# Binding the RibD surface, one mutant at a time

The surface this binder covers combines a helix rich in charged side chains with several nearby loops. It belongs to the riboflavin biosynthesis protein RibD of Faecalibaculum rodentium, and the partner is a 74-residue minibinder.

Target sequence: MNYETCMKTALQLARRGAAWTAPNPMVGAVIVKNDRVIAEGWHRRCGDLHAEHEALNNCRESCRGATLYVTLEPCCHEGRQPPCTDAILQSGIREVVIGCPDPNPQVSGNGIRILREHGITVRTGVLEQECLAPNQAFFHWIRTGLPFIALKYAMTLDGKTEAASGNSKWITGEKTRAYVHRLRHEYTGILAGIGTVLKDDLMLNCRLPETRDPVRIVCDTNLSMPLNCSLVRSATRCPLIIATCVTDKNRLAAYERAGCRILTCRRKHGHADLRDLMCRLGKMEISSILVEGGSFAASLLEEHLVNRVVACIAPWLFGGELSKSPIGGSGVFNPAEGIVLRNTKMMQMGTDYVIEGDI

Starting binder: MSEIEKLLEEVLKAKNEEEIFEVYKKIKEKGIDLEEYLKKEIRKTRENGYEAVNELAFWGAVELYYFIKYEKGL

Co-folded model of the target and the binder:
């Protein structure tokens, strides 16, 4: 077996953790001895064993002299679990093959160094770009302390998010809607403005009890959300964070008693200070946020907070000179001021097209 | 594709709450335990990823379960 084939297997295992591992990364591991896979592991969900520990625990024969393939550099610090480097050293593994290094520059390379100092052969960079890609949100959050933010919108081919009447249901088809459900499951937080969340939330959001609940984040600058709405009434079952500029303790207390978490924000340009909000959310381990439209899109882009765009485009033409577009705001004065997406990909979803790109 | 999967795919095509509730009624008429079905499908995704399930039916089932249990209290 060659290194790349074994690392591809570890990568496939890593992807099984999607939607379950945040704020931890998706990691996969395989143990190979005598040209045969003798154990597999992946990080199943946040709080479960790391991939290396699971692979070692699943091994039903001696690992002495074996090769461990792992998609991300093994941790070397003690946290809620013993360091993976300690487990590897105790196992008799002779060689460790690593996809990509730890994204934290303060500790990157430490796991590799410890393993090498104890006589283990360490190879790095096997399918490195492929090992980086599944954890883009985790890498961003670790390096910056800010959530990885994807701005998602649905529009017609002529750029309308609603008909002239204001009716916005349903622009995209069922395959696109299923894809958006997957995104909602894979992102730690879902953020929208008060109007958009109330329209959509009647159909959203708590998963079965054994699944990770999304954190619902509502920007409600003036605290206009009704106390008896479905969002507030469900706050004890599915987390709800209300970001507001209102400081009246009596008004805030009513929402807190209902189970909501209040983040009081300074007012900036007529709205909550979005950069401060994102910093605070990152400190709460909300490592990724899906922004589902709303009046914030332009402000988030102006603040350089958006990392990815997901544009869902239906083959309709609505027209309407005054009908809403997906971003809004003042717009750019010249085309050269526009944001050009990188690494763009286009997928067909039934009759819709989904275009994704990085900022 | 199974009969249950065809029904569950309709949830994501539904235009209003009445159409979603009609899917629920049909599932109940066939004697299908939605919660048990969803637990099995969630297990498949945790063990083998989303490729192991019909994703339209899976997310339809999730949305239907949430609608019935938390919005209608059934």
């Amino acid at each position: 077996m060659n290194y790349e084939t074994c690392m591809k297997t570890a990568l496939q295992l890593a992807r099984r953790g999607a939607a379950w591992t945040a704020p931890n990364p998706m990691v996969g591991a395989v143990i190979v001895k005598n040209d045969r896979v003798i154990a597999e592991g992946w990080h199943r969900r946040c709080g479960d064993l790391h991939a290396e520990h699971e692979a070692l625990n699943n091994c039903r024969e001696s690992c002495r002299g074996a090769t461990l393939y792992v998609t991300l550099e093994p941790c070397c610090h003690e946290g809620r679990q013993p360091p993976c480097t300690d487990a590897i050293l105790q196992s008799g593994i002779r060689e460790v093959v690593i996809g990509c290094p730890d994204p934290n520059p303060q500790v990157s390379g430490n796991g590799i160094r410890i393993l090498r100092e104890h006589g283990i052969t360490v190879r790095t960079g096997v399918l490195e770009q492929e090992c980086l890609a599944p954890n883009q949100a985790f890498f961003h959050w670790i390096r910056t302390g800010l959530p990885f933010i994807a701005l998602k919108y649905a529009m017609t081919l002529d750029g309308k998010t609603e008909a002239a009447s204001g009716n916005s249901k349903w622009i995209t088809g069922e395959k696109t809607r299923a894809y958006v459900h997957r995104l909602r499951h894979e992102y730690t937080g879902i953020l929208a403005g008060i109007g958009t969340v109330l329209k959509d939330d009647l159909m959203l959001n708590c998963r079965l009890p054994e699944t990770r609940d999304p954190v619902r984040i509502v920007c409600d600058t003036n605290l206009s959300m009704p106390l008896n709405c479905s969002l507030v009434r469900s706050a004890t079952r599915c987390p709800l964070i209300i970001a507001t500029c209102v400081t009246d303790k009596n008004r805030l207390a009513a929402y807190e008693r209902a189970g909501c978490r209040i983040l009081t924000c300074r007012r900036k340009h007529g709205h909550a200070d979005l950069r401060d909000l994102m910093c605070r959310l990152g400190k709460m381990e909300i490592s990724s946020i899906l922004v589902e439209g709303g009046s914030f899109a332009a402000s988030l882009l102006e603040e350089h907070l958006v990392n990815r765009v997901v544009a869902c485009i239906a083959p309709w033409l609505f027209g309407g000179e005054l009908s809403k577009s997906p971003i809004g705001g003042s717009g750019v004065f010249n085309p050269a001021e526009g944001i050009v997406l990188r690494n763009t990909k286009m997928m067909q979803m039934g009759t819709d097209y989904v275009i994704e790109g990085d900022i | 594709m199974s009969e249950i999967e065809k029904l569950l795919e309709e949830v994501l095509k539904a235009k209003n709450e009445e159409e979603i509730f009609e899917v629920y009624k049909k599932i109940k008429e066939k004697g299908i335990d939605l919660e048990e079905y969803l637990k099995k499908e969630i297990r498949k995704t945790r063990e083998n990823g989303y490729e192991a399930v019909n994703e339209l039916a899976f997310w339809g089932a999730v949305e239907l379960y949430y609608f019935i249990k938390y919005e209608k209290g059934l």

Every structure here, and every verdict on binding, is computed rather than measured. Each mutant alters the running best, initially the starting binder, and is compared with it.

## The target's helix and neighboring loop

Does the W59G mutant hold the target more tightly?

Prediction: Seemingly not; its grip loosens greatly. Trp59, on the binder's fourth helix, lies against the target's Ala178, His181, Arg182 and His185. Glycine removes that broad surface and tends to destabilize helices, which may be why no reliable complex emerges.

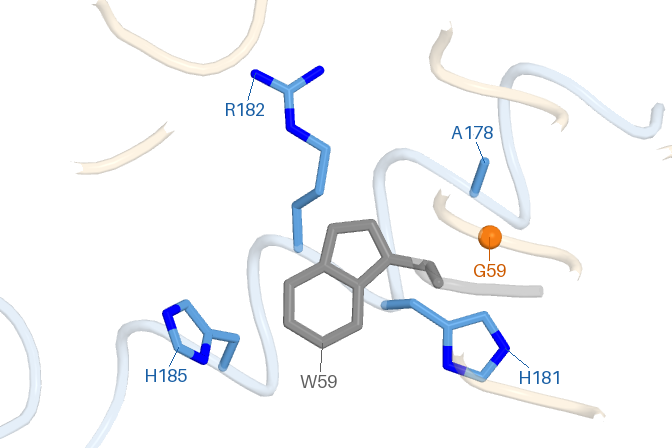
W59G beside Ala178, His181, Arg182 and His185, with the old side chain gray, the new orange and target residues blue. Dashes in these pictures mark polar contacts in a single prediction; the text goes by what most predictions agree on, which may be fewer bonds.

What happens to binding with L12V+K39Q+T45V+Y66N?

Prediction: It is roughly unchanged, and the running best stays. The binder's Val12 loses the target's Ala178, Gln39 gains a hydrogen bond to Glu210, and Val45 makes no lasting contact. Asn66 trades packing on the target's Met203 and Cys206 for contact with Arg207, including a bond to its backbone. Gains and losses may cancel.

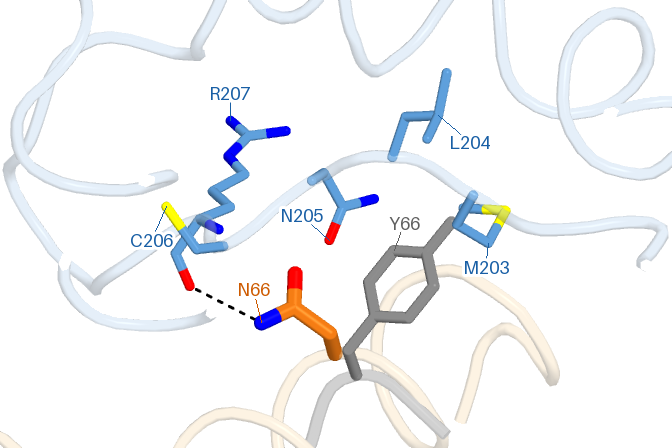
Y66N beside the target loop from Met203 to Arg207.

Up, down or flat: how does R46K+W59Y affect binding?

Prediction: Sharply down. The binder's Arg46 had rested on the target's Trp20 and Arg45, and the mutant cannot be placed with confidence. Tyrosine may be too small to replace Trp59, though the paired mutations prevent assigning blame.

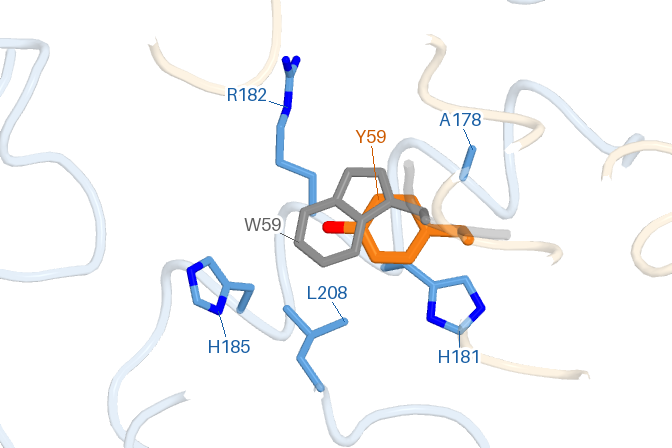
W59Y near the target's Ala178, His181, Arg182, His185 and Leu208.

Is binding preserved in the A14M+L56H mutant?

Prediction: No, it is reduced. The binder's loop residue Ala14 only grazes the target's Trp170 and Arg177, while Leu56 sits against Glu174 and Lys175. The mutant's position is uncertain, so either added bulk or added polarity could be responsible.

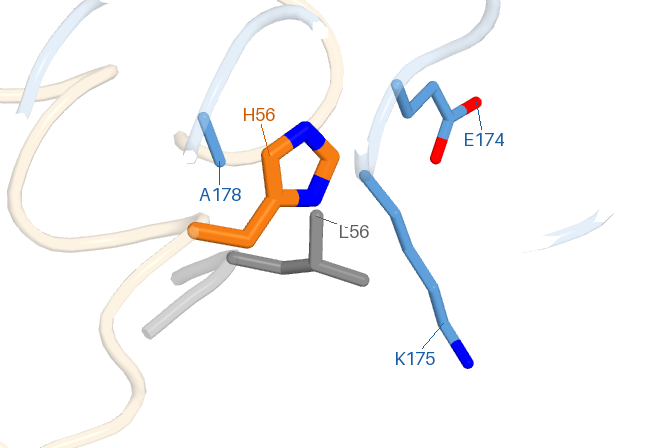
L56H beside the target's Glu174, Lys175 and Ala178.

Does K15V+E55W give better affinity than the running best?

Prediction: No, much poorer, with no dependable binding arrangement. The binder's Lys15 scarcely reaches the target's Trp170, but Glu55 forms a salt bridge with Arg182. Tryptophan cannot supply that charge, a plausible but untested cause.

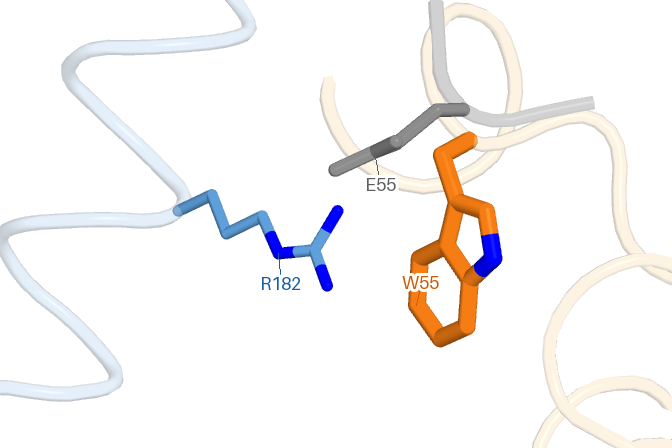
E55W near the target's Arg182, with the mutant laid onto the earlier design's pose.

## The Trp20 edge and the binder's last helix

Does T45I+L74E tighten the binder's hold?

Prediction: Seemingly yes, and both mutations join the running best. The binder's position 45 only brushes the target's Trp20 before and after, and terminal position 74 makes no persistent contact in either form. The contacts do not explain the gain.

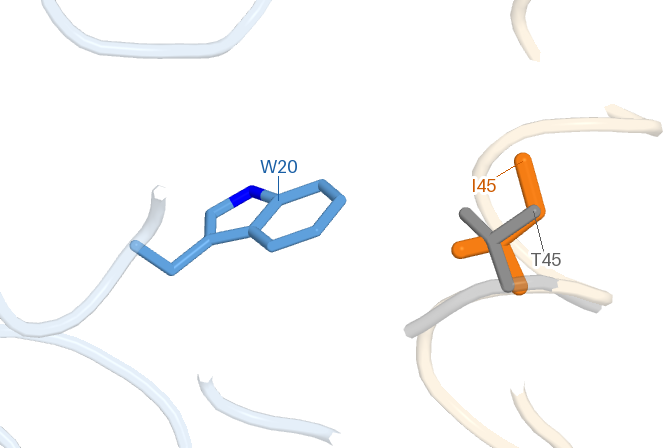
T45I beside the target's Trp20.

What happens to binding with L56H alone?

Prediction: It gets much weaker. The binder's His56 keeps the target's Lys175 but exchanges Glu174 for Ala178. Leucine probably suits the hydrocarbon stems of these charged residues better than a polar ring does, which would also fit the earlier A14M+L56H result.

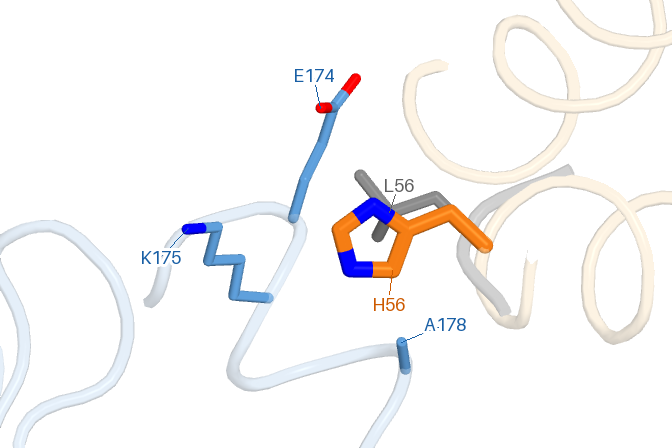
L56H against the target's Glu174, Lys175 and Ala178.

Does I42M+R46K+Y66T+Y70N move binding up, down or nowhere?

Prediction: Up, and all four are carried forward. On the binder's third helix, Met42 keeps the target's Trp20 and swaps Leu208 for His185 and Thr211. Lys46 also keeps Trp20, while its hydrogen bond moves from the backbone of Arg44 to that of Glu210. The smaller Thr66 and Asn70 give up the tyrosines' packing, and the binder's Glu74 gains a backbone bond with the target's Arg237. No single mutation can take the credit.

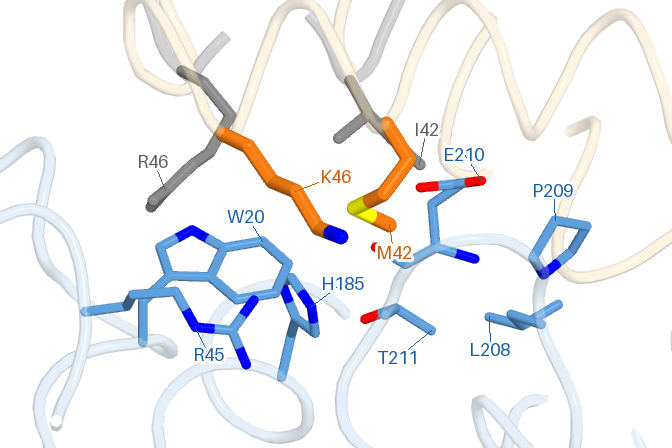
R46K and I42M near the target's Trp20, Arg45, His185 and Leu208 through Thr211.

## Around Arg177 and Leu208

Is binding preserved with E63F?

Prediction: No, it is reduced. The binder's Glu63 forms a salt bridge with the target's Arg177. Phenylalanine instead lies against His181 and Met203, while the binder's Leu12 loses Glu174 and Ala178. The new packing apparently cannot repay these losses.

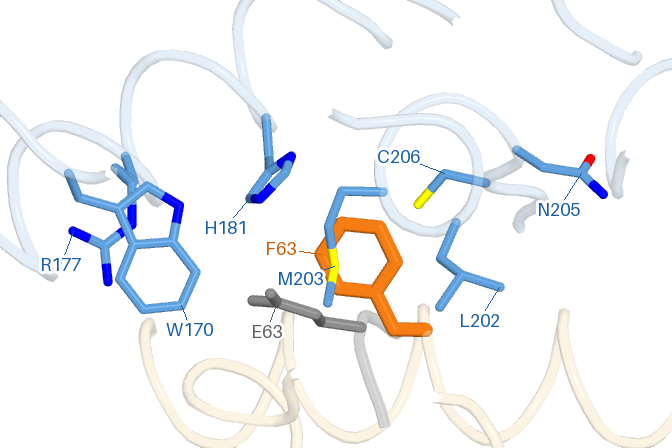
E63F among target residues including Arg177, His181 and Met203.

Does M42I improve affinity over the running best?

Prediction: Yes, greatly, and this return to the original residue is kept. The binder's Ile42 leaves the target's His185 and Thr211 and regains Leu208, still touching Trp20. A compact, branched side chain seems to fit this hydrophobic spot better than flexible methionine. The earlier four-mutation gain therefore probably came despite I42M.

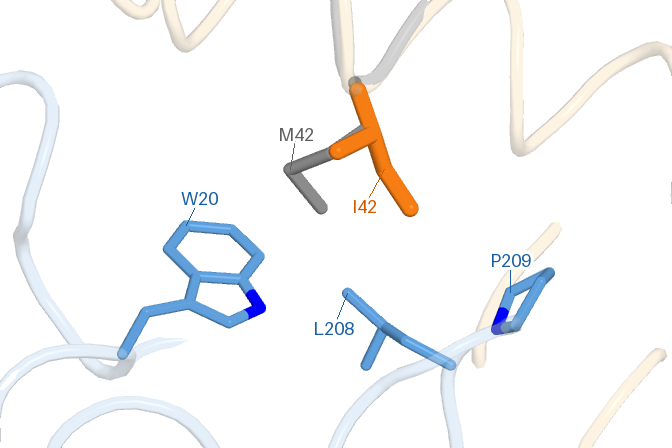
M42I near the target's Trp20, Leu208 and Pro209, with the old binder laid onto the new pose.

Does the Y65F mutant grip more tightly?

Prediction: Seemingly not; its grip loosens considerably. The binder's Tyr65 covers the target's Arg207, Leu208 and Pro209. Phenylalanine loses Leu208, and the binder's Lys69 slips off Arg207. The hydroxyl may help seat the ring, though it shows no hydrogen bond to the target, so the large effect is only partly explained.

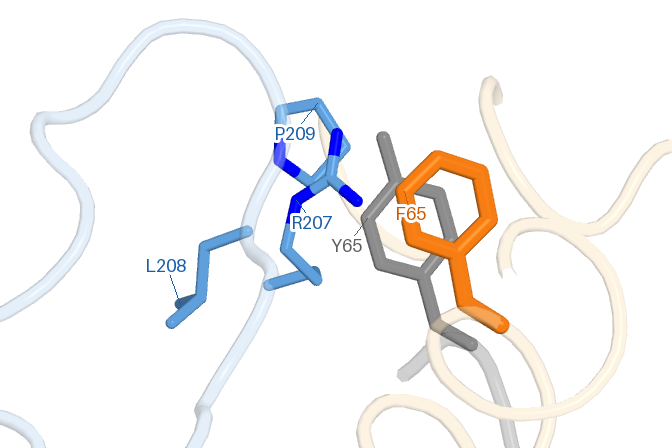
Y65F beside the target's Arg207, Leu208 and Pro209.

What does V62Y do to binding?

Prediction: It weakens it greatly. The binder's Val62 touches the target's Leu208, and tyrosine adds His181 and a bond to the Asn205 backbone. However, the binder's Leu12 and Ala14 both lose Arg177, suggesting that the larger ring shifts the binder out of place.

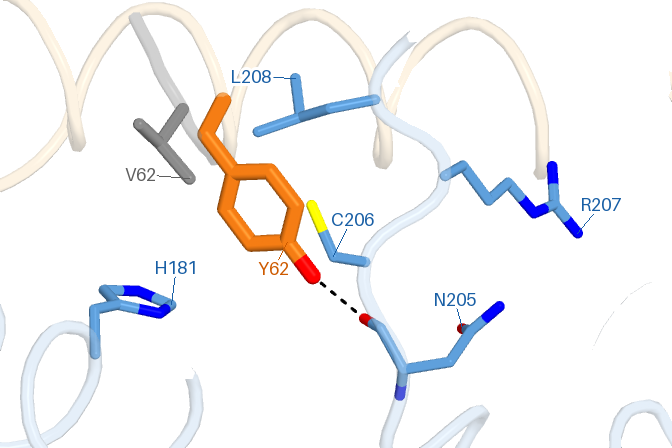
V62Y near the target's His181 and Asn205 through Leu208.

## Across the helix and its flanking loops

Up, down or flat for E35D+W59E+E63D+E74I?

Prediction: Far down, with no trustworthy model of the complex. Beforehand, the binder's Glu35 touches the target's Pro209, Glu63 pairs with Arg177, and Glu74 makes backbone bonds with Arg207 and Arg237. Losing Trp59 is a likely contributor given the earlier mutants there, but shortening Glu63 could also matter.

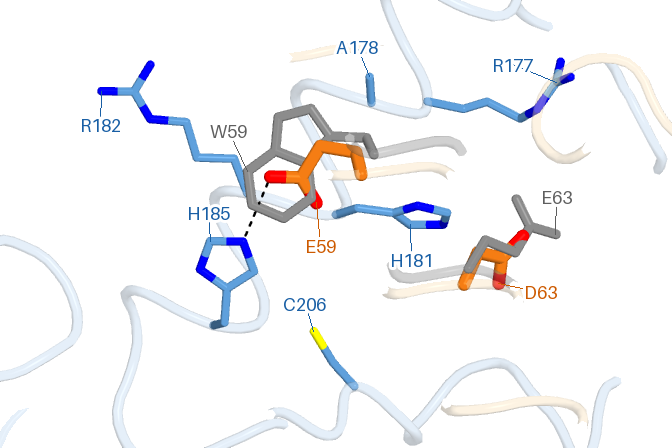
W59E and E63D near the target's Arg177, Ala178, His181, Arg182, His185 and Cys206.

Does binding survive L38M+E47I?

Prediction: It is greatly reduced. The binder's position 38 still touches the target's Pro209, and position 47 keeps its backbone bond with Arg16, so these direct contacts offer no explanation. Elsewhere, the salt bridge from the binder's Lys39 to the target's Glu210 disappears, perhaps through a shift of the third helix.

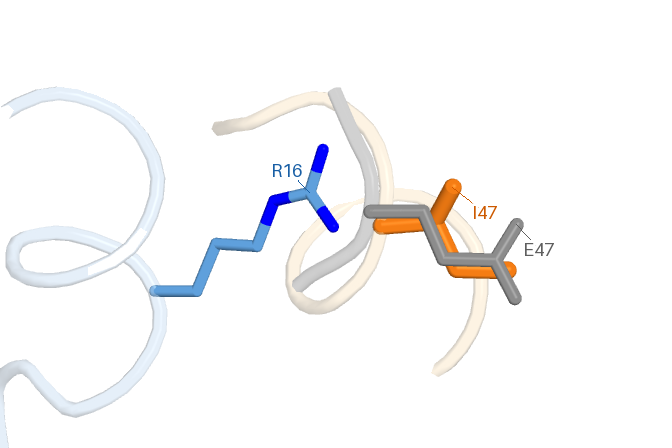
E47I beside the target's Arg16.

Does K13I+E63Q offer better affinity than the running best?

Prediction: No, far poorer. The binder's Ile13 touches the target's Glu174 as lysine did. Gln63 keeps its hydrogen bond to His181 but loses the salt bridge with Arg177, which also parts from the binder's Leu12 and Ala14. As with E63F, the missing charge is a reasonable suspect, although K13I may contribute.

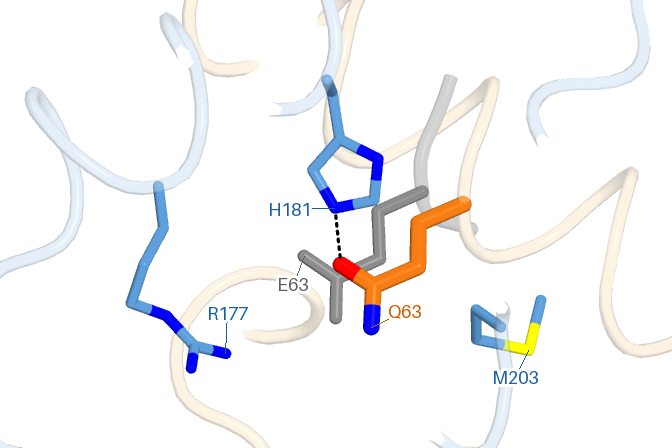
E63Q near the target's Arg177, His181 and Met203.

## The resulting interface

The best design overall is the M42I mutant, which differs from the start by T45I+R46K+Y66T+Y70N+L74E. It is predicted to bind far better than the starting binder, and its interface is modelled with confidence.

Final binder: MSEIEKLLEEVLKAKNEEEIFEVYKKIKEKGIDLEEYLKKEIRKIKENGYEAVNELAFWGAVELYTFIKNEKGE

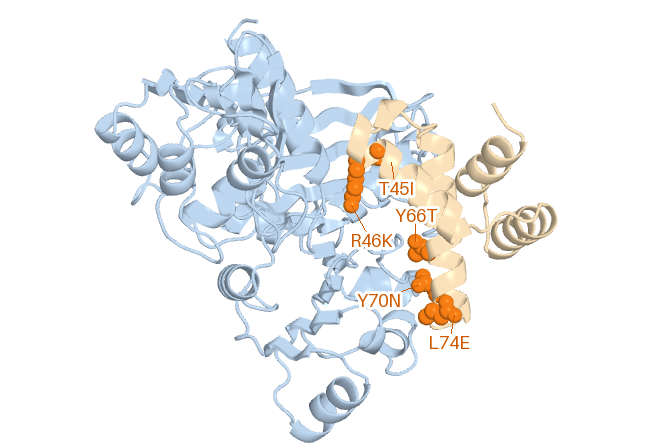
The final complex, with the target pale blue, the binder pale orange and side chains differing from the start as orange spheres.

Against the target's helix, the predictions favor a broad tryptophan at binder position 59, a hydrophobic leucine at 56, and a glutamate at 63 to pair with Arg177. Glu55 opposite the target's Arg182 looks worth keeping, though it is never changed alone.

Around the target's Leu208, they favor branched Ile42, small Val62 and Tyr65 with its hydroxyl. Small polar Thr66 and Asn70 end up hydrogen bonding to the target's Asn205–Arg207 stretch, but their individual value is unknown.

The predictions argue against shrinking Trp59, neutralizing Glu63, or placing histidine at 56, methionine at 42, phenylalanine at 65 or a bulky ring at 62. A new local contact does not appear to help when the binder loses its hold on the target's Arg177.